# Designing a minibinder against a bacterial DUF2267 domain-containing protein

Target sequence: MPALASAEQLFASTVQKSSEWVHELMRELEIDDPREAYAALRATLHALRDRLTLQENVQLAAQLPTLIRGMYFEGWKPQATPKRIRRLDEFEAQVHWEAHRQFKVTLDRVIRAVFKVLSRRISSGEINDVVRILPEELRAMWP

Starting binder sequence: MTQKEIDKALERFDKKLDEALDGFKELRKFMDEEEFKKTLSFYAGMVEGYIDVLTEYVFPDNPEAQEKLAEIKQKFVKKALRIMFGLDDEEDNQ

Predicted structure:
Amino acid sequence: MPALASAEQLFASTVQKSSEWVHELMRELEIDDPREAYAALRATLHALRDRLTLQENVQLAAQLPTLIRGMYFEGWKPQATPKRIRRLDEFEAQVHWEAHRQFKVTLDRVIRAVFKVLSRRISSGEINDVVRILPEELRAMWP
Amino acid sequence: MTQKEIDKALERFDKKLDEALDGFKELRKFMDEEEFKKTLSFYAGMVEGYIDVLTEYVFPDNPEAQEKLAEIKQKFVKKALRIMFGLDDEEDNQ
């Protein structure tokens, strides 16, 4: 039954997959606080979202678990996107703004860890498409 | 697709929704109360909407499937609300 199999994939697995992303990020950051890991994920994804064009966002988000896709687009202002972020310090400032907290690890480590999790969970073709359009300093943050 | 196959598919769907809701108890540890309630509400709305589509457009002439989908929806909503408002620990033991 295709409609029911699609529903199972869309709704049943997304809760487990979202948990797996957060736990993988906890391992990459070597932290034991899942709220800090989730905040790091959210802030970095929002900063990335705001740097990508509409078409790039649609393509990347199609590979996110459903719950993470919902979080990815929450609060998005497409008319102000893409932001003109070329340097790493500008991107780090955006992540800091989105986080509303001080991380126990550096923003450089937060960003690298999130990008590593993305590279493992998203198809290599899509990751290459995203990385290709980023400025050199941001591209260097990817594994 | 026979009615037996439909019944088994709906039973599997019901079980998977139940397991997913149990997974939200773990997700609660990741986020504050406001974000958790928004996340669970978003999920529940999508599930309810999809069940409505199944009822109206996938099984329009199948009253047995429609009745089972209504039961699945009612059970799902009740459990989601219990999780959302923290009511699931004491009442489920009765």

All structures and binding outcomes here are computed predictions, not measurements.

## Helix 2 and the surrounding contacts

Does A20S+Y50L+L54T weaken the interaction relative to the reference, the best design so far?

Prediction: Yes, greatly, and no reliable complex emerges, so the starting design remains the reference. There, binder Tyr50 hydrogen-bonds to the backbone of target Ala3 and covers Ala7 and Phe11, while binder Leu54 meets target Leu4. Smaller side chains may leave this greasy patch underfilled.

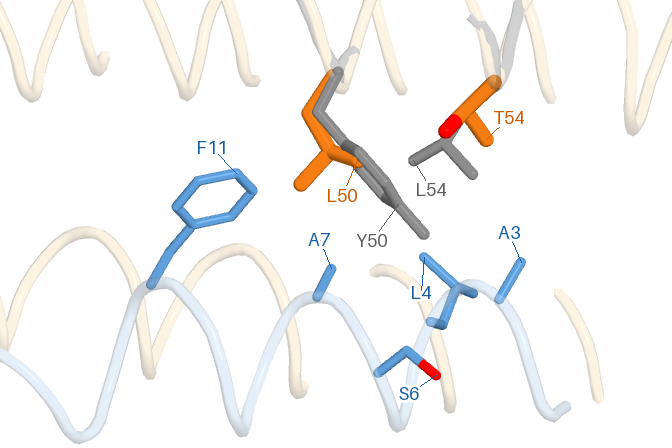
Y50L+L54T overlaid on the earlier pose near target Ala3, Leu4 and Phe11, with old side chains gray, new ones orange and target residues blue. Each close-up shows one of several predicted models, with close polar atoms joined by dashes; the text goes by what most predictions agree on, which may be fewer bonds.

How does binding fare with M1E+E35K+L54I?

Prediction: It is severely impaired, with no dependable pose. Binder Glu35 normally pairs with target Arg42, which lysine would probably repel. Binder Met1 and Leu54 also make hydrophobic contacts, so the blame may be shared.

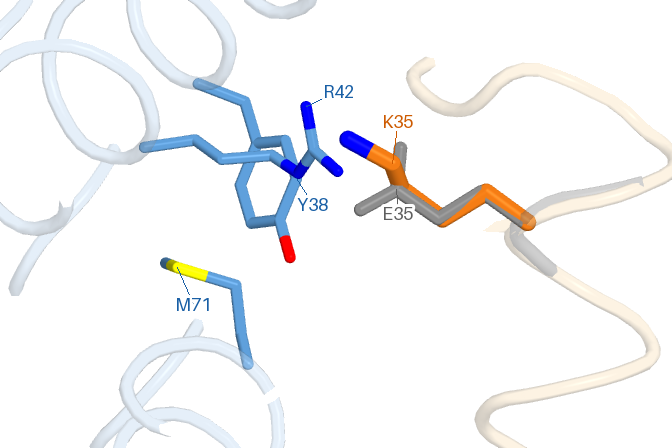
E35K overlaid on the earlier pose near target Tyr38 and Arg42.

What happens when the binder carries L10Y+Y43F?

Prediction: Binding probably deteriorates, and the pose becomes uncertain. Phenylalanine lacks the hydroxyl that links binder Tyr43 to the backbone of target Phe11. The bulkier binder Tyr10 might also fit poorly against target Leu4.

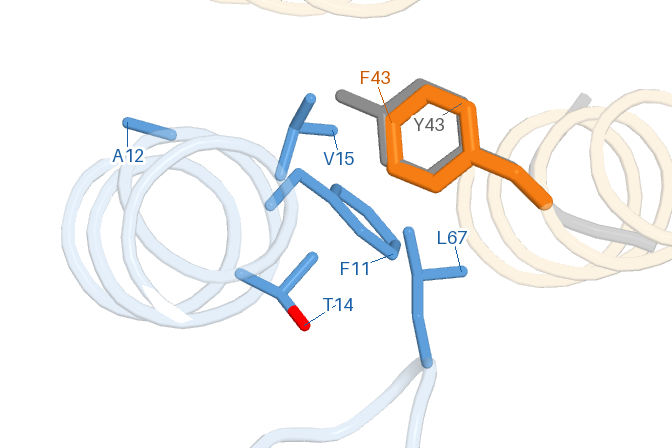
Y43F beside target Phe11, Thr14, Val15 and Leu67.

Does D32Q+E35K+Y50L weaken the interaction?

Prediction: Yes, sharply, leaving no convincing arrangement. Binder Asp32 only grazes target Arg35, so the likelier causes are the charge reversal facing target Arg42 and the missing ring over target Phe11.

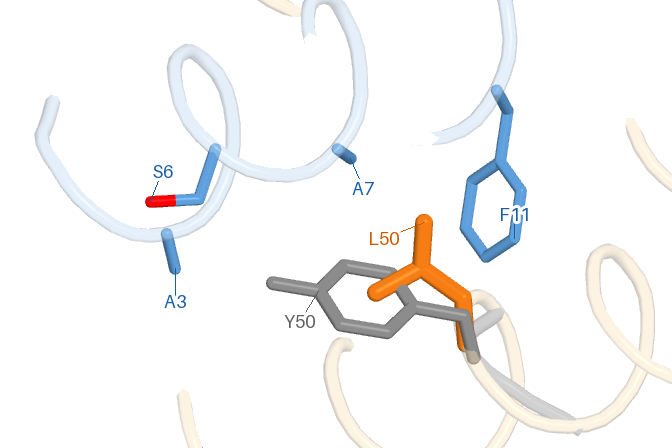
Y50L overlaid on the earlier pose near target Ala3, Ala7 and Phe11.

How would you characterise binding with R12F+K16E+Y50F?

Prediction: Heavily impaired, without a settled pose. Binder Arg12 forms a salt bridge with target Glu8, and binder Lys16 lies against the same residue. Removing both positive charges and adding a negative one plausibly repels it. Binder position 50 also loses its hydroxyl.

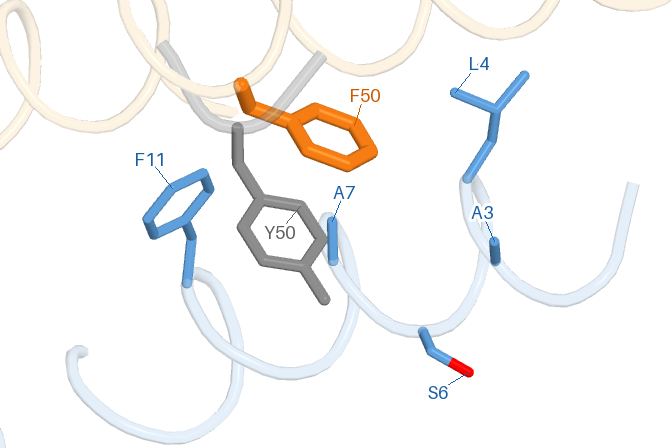
Y50F beside target Ala3, Ala7 and Phe11.

What does Y43R+L54K do to binding?

Prediction: It probably collapses, and the binder cannot be placed reliably. Binder Tyr43 and Leu54 cover largely nonpolar surface, including target Phe11, Val15 and Leu4, where charged side chains would be costly to bury.

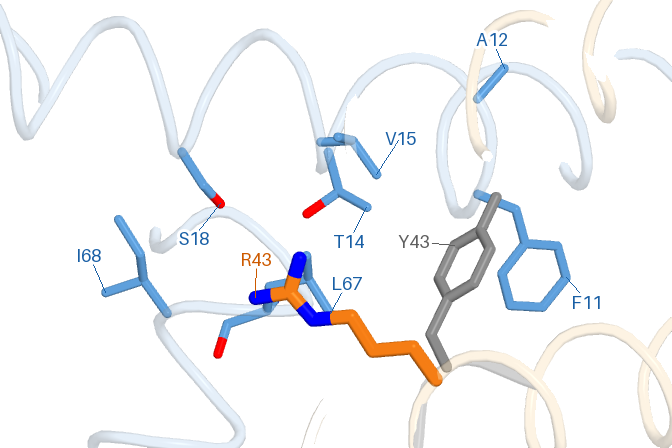
Y43R overlaid on the earlier pose near target Phe11, Val15 and Leu67.

## The turn between helices 1 and 2

Does D32S+E35A loosen the complex?

Prediction: Yes, greatly, and no trustworthy pose remains. Alanine cannot reproduce binder Glu35's salt bridge to target Arg42 or its hydrogen bond to Tyr38. Since no positive charge is added, simply losing acids near target Arg35 and Arg42 appears harmful.

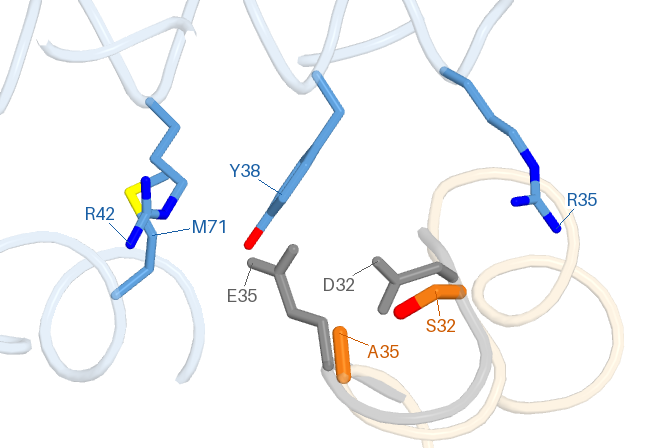
D32S+E35A beside target Arg35, Tyr38 and Arg42.

What is the binding outcome of A9R+M31F?

Prediction: Severely impaired binding, with the pose unresolved. Binder Met31 rests on target Tyr38, where a rigid ring may fit worse than a flexible chain. Arginine at binder position 9 could also crowd target Leu4.

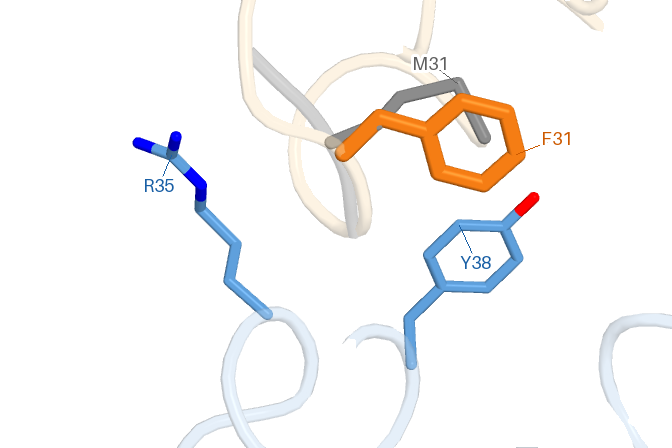
M31F beside target Arg35 and Tyr38.

What happens to binding with L27F+K29E?

Prediction: It probably improves, and this variant becomes the reference. Binder Leu27 touched target Val15 and Ser19, whereas Phe27 reaches Val15, Ser18 and Leu67, perhaps filling the space between target helices better. Binder Lys29 only brushed target Pro34 and Arg35, but Glu29 forms a backbone-to-backbone hydrogen bond with Arg35, and its charge may suit that neighbour. Either replacement could be responsible.

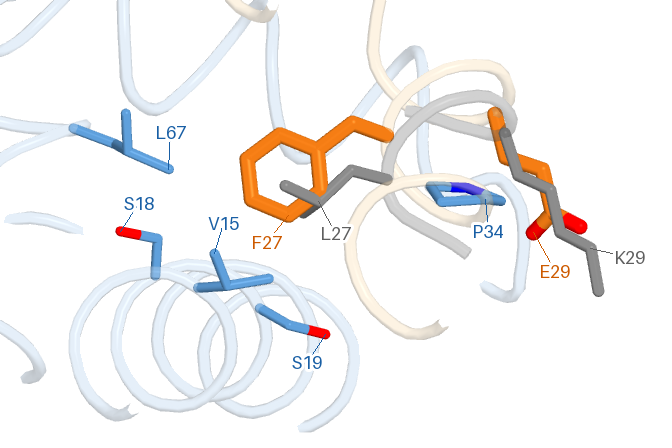
L27F+K29E beside target Val15, Ser18, Pro34 and Leu67.

## The central helical face and its edges

Does G23K+M46Q+I83V weaken the interaction?

Prediction: No, it tightens, and all three replacements join the reference. Binder Lys23 leans on target Val15, which glycine scarcely reached, and lysine generally stabilises helices better. Binder Gln46 keeps methionine's contact with target Phe11 but gives up Thr66, while binder position 83 stays off the interface. Binder Glu35 loses its hydrogen bond to target Tyr38, which therefore seems dispensable.

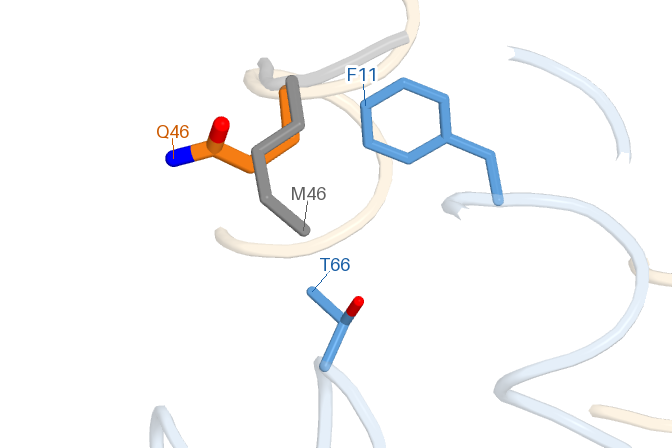
M46Q beside target Phe11 and Thr66.

How does binding fare with F30M+E71K?

Prediction: It is impaired. Binder Phe30 spans target Ser19, Val22, Pro34 and Tyr38, and the slimmer methionine no longer reaches Ser19. Binder position 71 makes no lasting target contact, so the lost ring is the likelier cause.

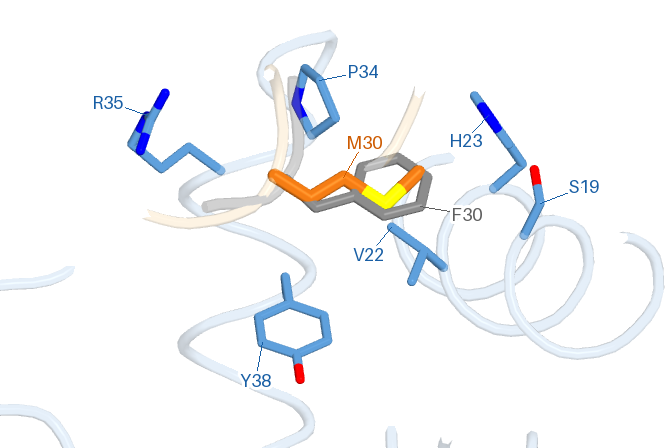
F30M beside target Ser19, Val22, Pro34 and Tyr38.

What happens when the binder carries F30M+V47A+P60A?

Prediction: Binding probably deteriorates sharply. Binder Met30 again misses target Ser19, and binder Glu29 loses its hold on target Pro34 and Arg35, suggesting a loosened turn. Binder Ala47 still touches target Phe11, as valine did, and binder position 60 remains uninvolved.

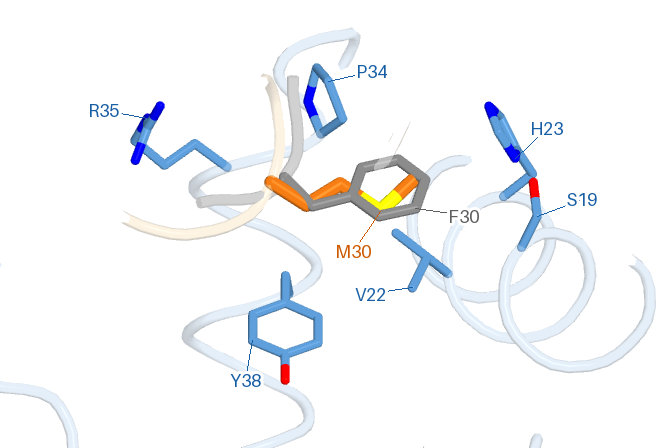
F30M near target Ser19, Pro34 and Arg35.

Does A9D+V47A weaken the interaction?

Prediction: Yes, it does. Binder Ala9 only skimmed target Leu4, while Asp9 gains a hydrogen bond to the backbone of target Met1. Binder Ala47 keeps target Phe11, but binder Phe42 leaves target Leu67 and Gly70. The contacts offer no clear explanation, though aspartate is generally unfavourable within a helix.

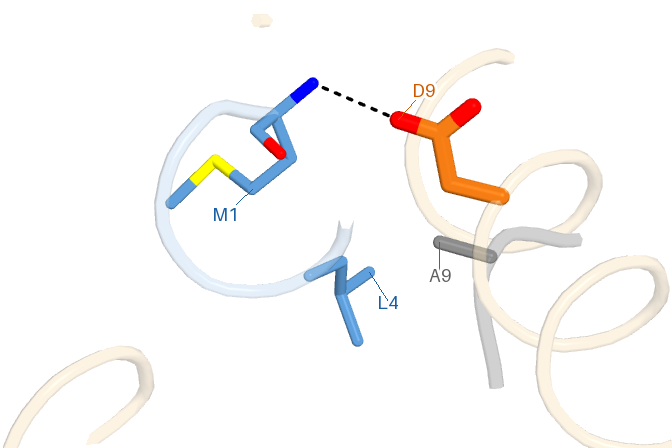
A9D beside target Met1 and Leu4.

How would you characterise binding with F30M+V47A?

Prediction: Heavily impaired. Binder Met30 lacks the contact with target Ser19, and binder Phe27 shifts from target Val15 to Ser19, although binder Ala47 stays on target Phe11. The similar result with P60A included suggests that this pair accounts for that loss too.

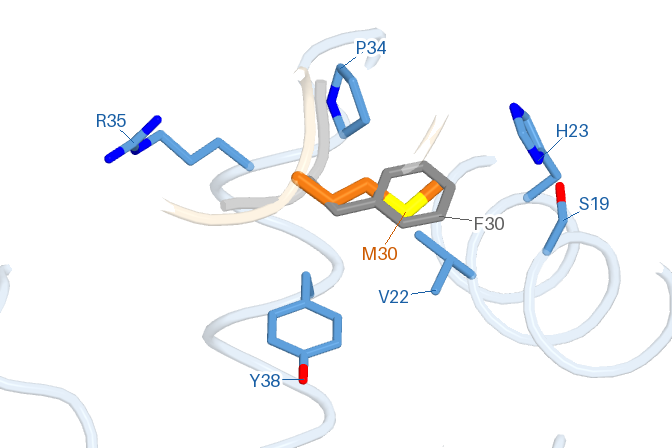
F30M amid target Ser19, Val22 and Tyr38.

What does K4E+A9D+F30M do to binding?

Prediction: It probably deteriorates. Binder position 4 stays clear of the target, and binder Asp9 contacts target Met1 and Leu4. These gains apparently cannot offset binder Met30 missing target Ser19 and Pro34, and binder Glu29 losing its bond to target Arg35.

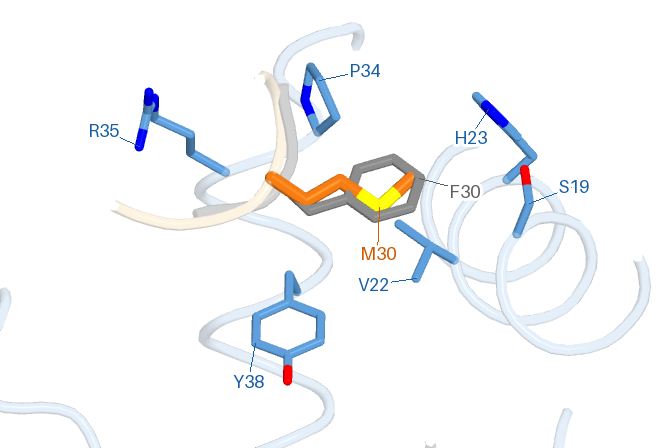
F30M near target Ser19, Val22 and Pro34.

Does F42S+V47A weaken the interaction?

Prediction: No, it tightens, making this variant the reference. Binder Ser42 abandons phenylalanine's contacts with target Leu67 and Gly70, while binder Ala47 keeps target Phe11. Binder Tyr50 loses its hydrogen bond to target Ala3, but binder Phe13, Leu17 and Ala20 gain packing on target Glu8, Phe11 and Val15, respectively. Less bulk on helix 2 may let helix 1 settle closer. V47A also appears in weaker variants, so its value may depend on its partners.

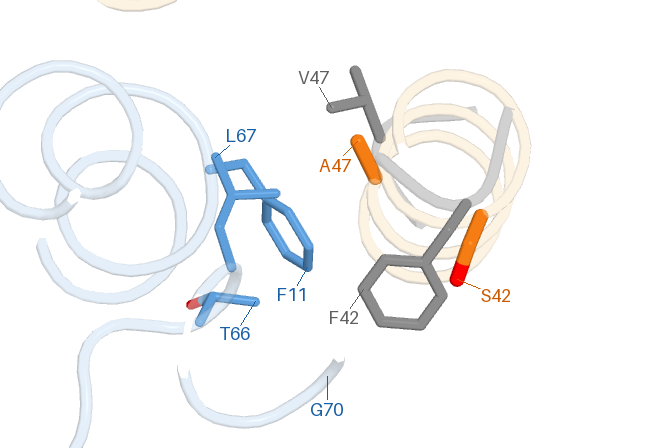
F42S+V47A beside target Phe11, Leu67 and Gly70.

What is the binding outcome of A9D+R12H+F30M?

Prediction: Severely impaired binding. Binder His12 makes a hydrogen bond to target Glu8 in place of arginine's salt bridge, binder Asp9 only grazes target Met1 and Leu4, and binder Met30 loses target Ser19. Weakening two distant anchors together may explain the large drop.

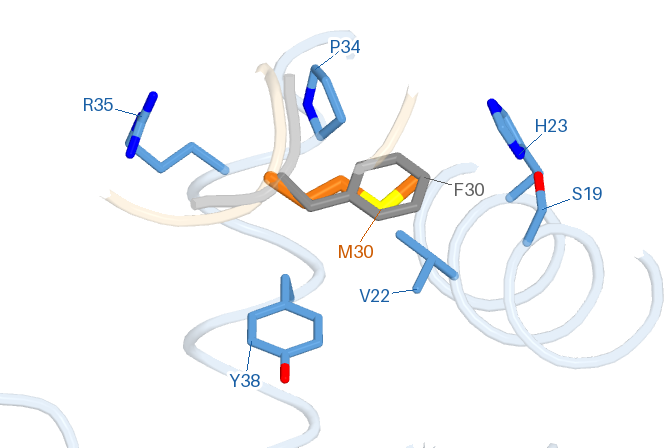
F30M beside target Ser19, His23 and Tyr38.

## The interface as a whole

The best design carries L27F+K29E, G23K+M46Q+I83V and F42S+V47A. It is predicted to bind far better than the starting design, with a confidently modelled interface.

Final binder sequence: MTQKEIDKALERFDKKLDEALDKFKEFREFMDEEEFKKTLSSYAGQAEGYIDVLTEYVFPDNPEAQEKLAEIKQKFVKKALRVMFGLDDEEDNQ

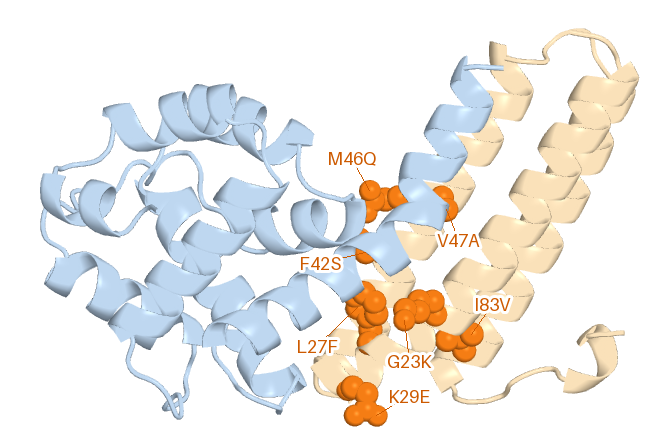
The final complex, with the target pale blue, the binder pale orange and side chains that differ from the start as orange spheres.

What does this target want from a binder?

The predictions favor aromatic cover for its nonpolar surface: binder Phe24, Phe27 and Tyr43 on target Val15 and Leu67, binder Tyr43 and Tyr50 on target Phe11, and binder Phe30 among target Ser19, Val22, Pro34 and Tyr38. Binder Leu10, Phe13 and Leu54 extend the hydrophobic contact to the target's N-terminal end, and binder Met31 rests on target Tyr38.

Around this core they favor complementary charges, with binder Arg12 facing target Glu8, binder Glu35 facing target Arg42 and binder Lys38 facing target Glu74. Binder Glu26 hydrogen-bonds to target Ser19 and His23, while the backbone at the end of binder helix 1 holds target Arg35. Small side chains suit binder positions 42 and 47 when introduced together.

The predictions argue against methionine at binder position 30, aspartate at 9, removing the charges at 12 or 35, and replacing the tyrosines at 43 or 50. Each of these appears only alongside other replacements, so its individual cost remains an inference.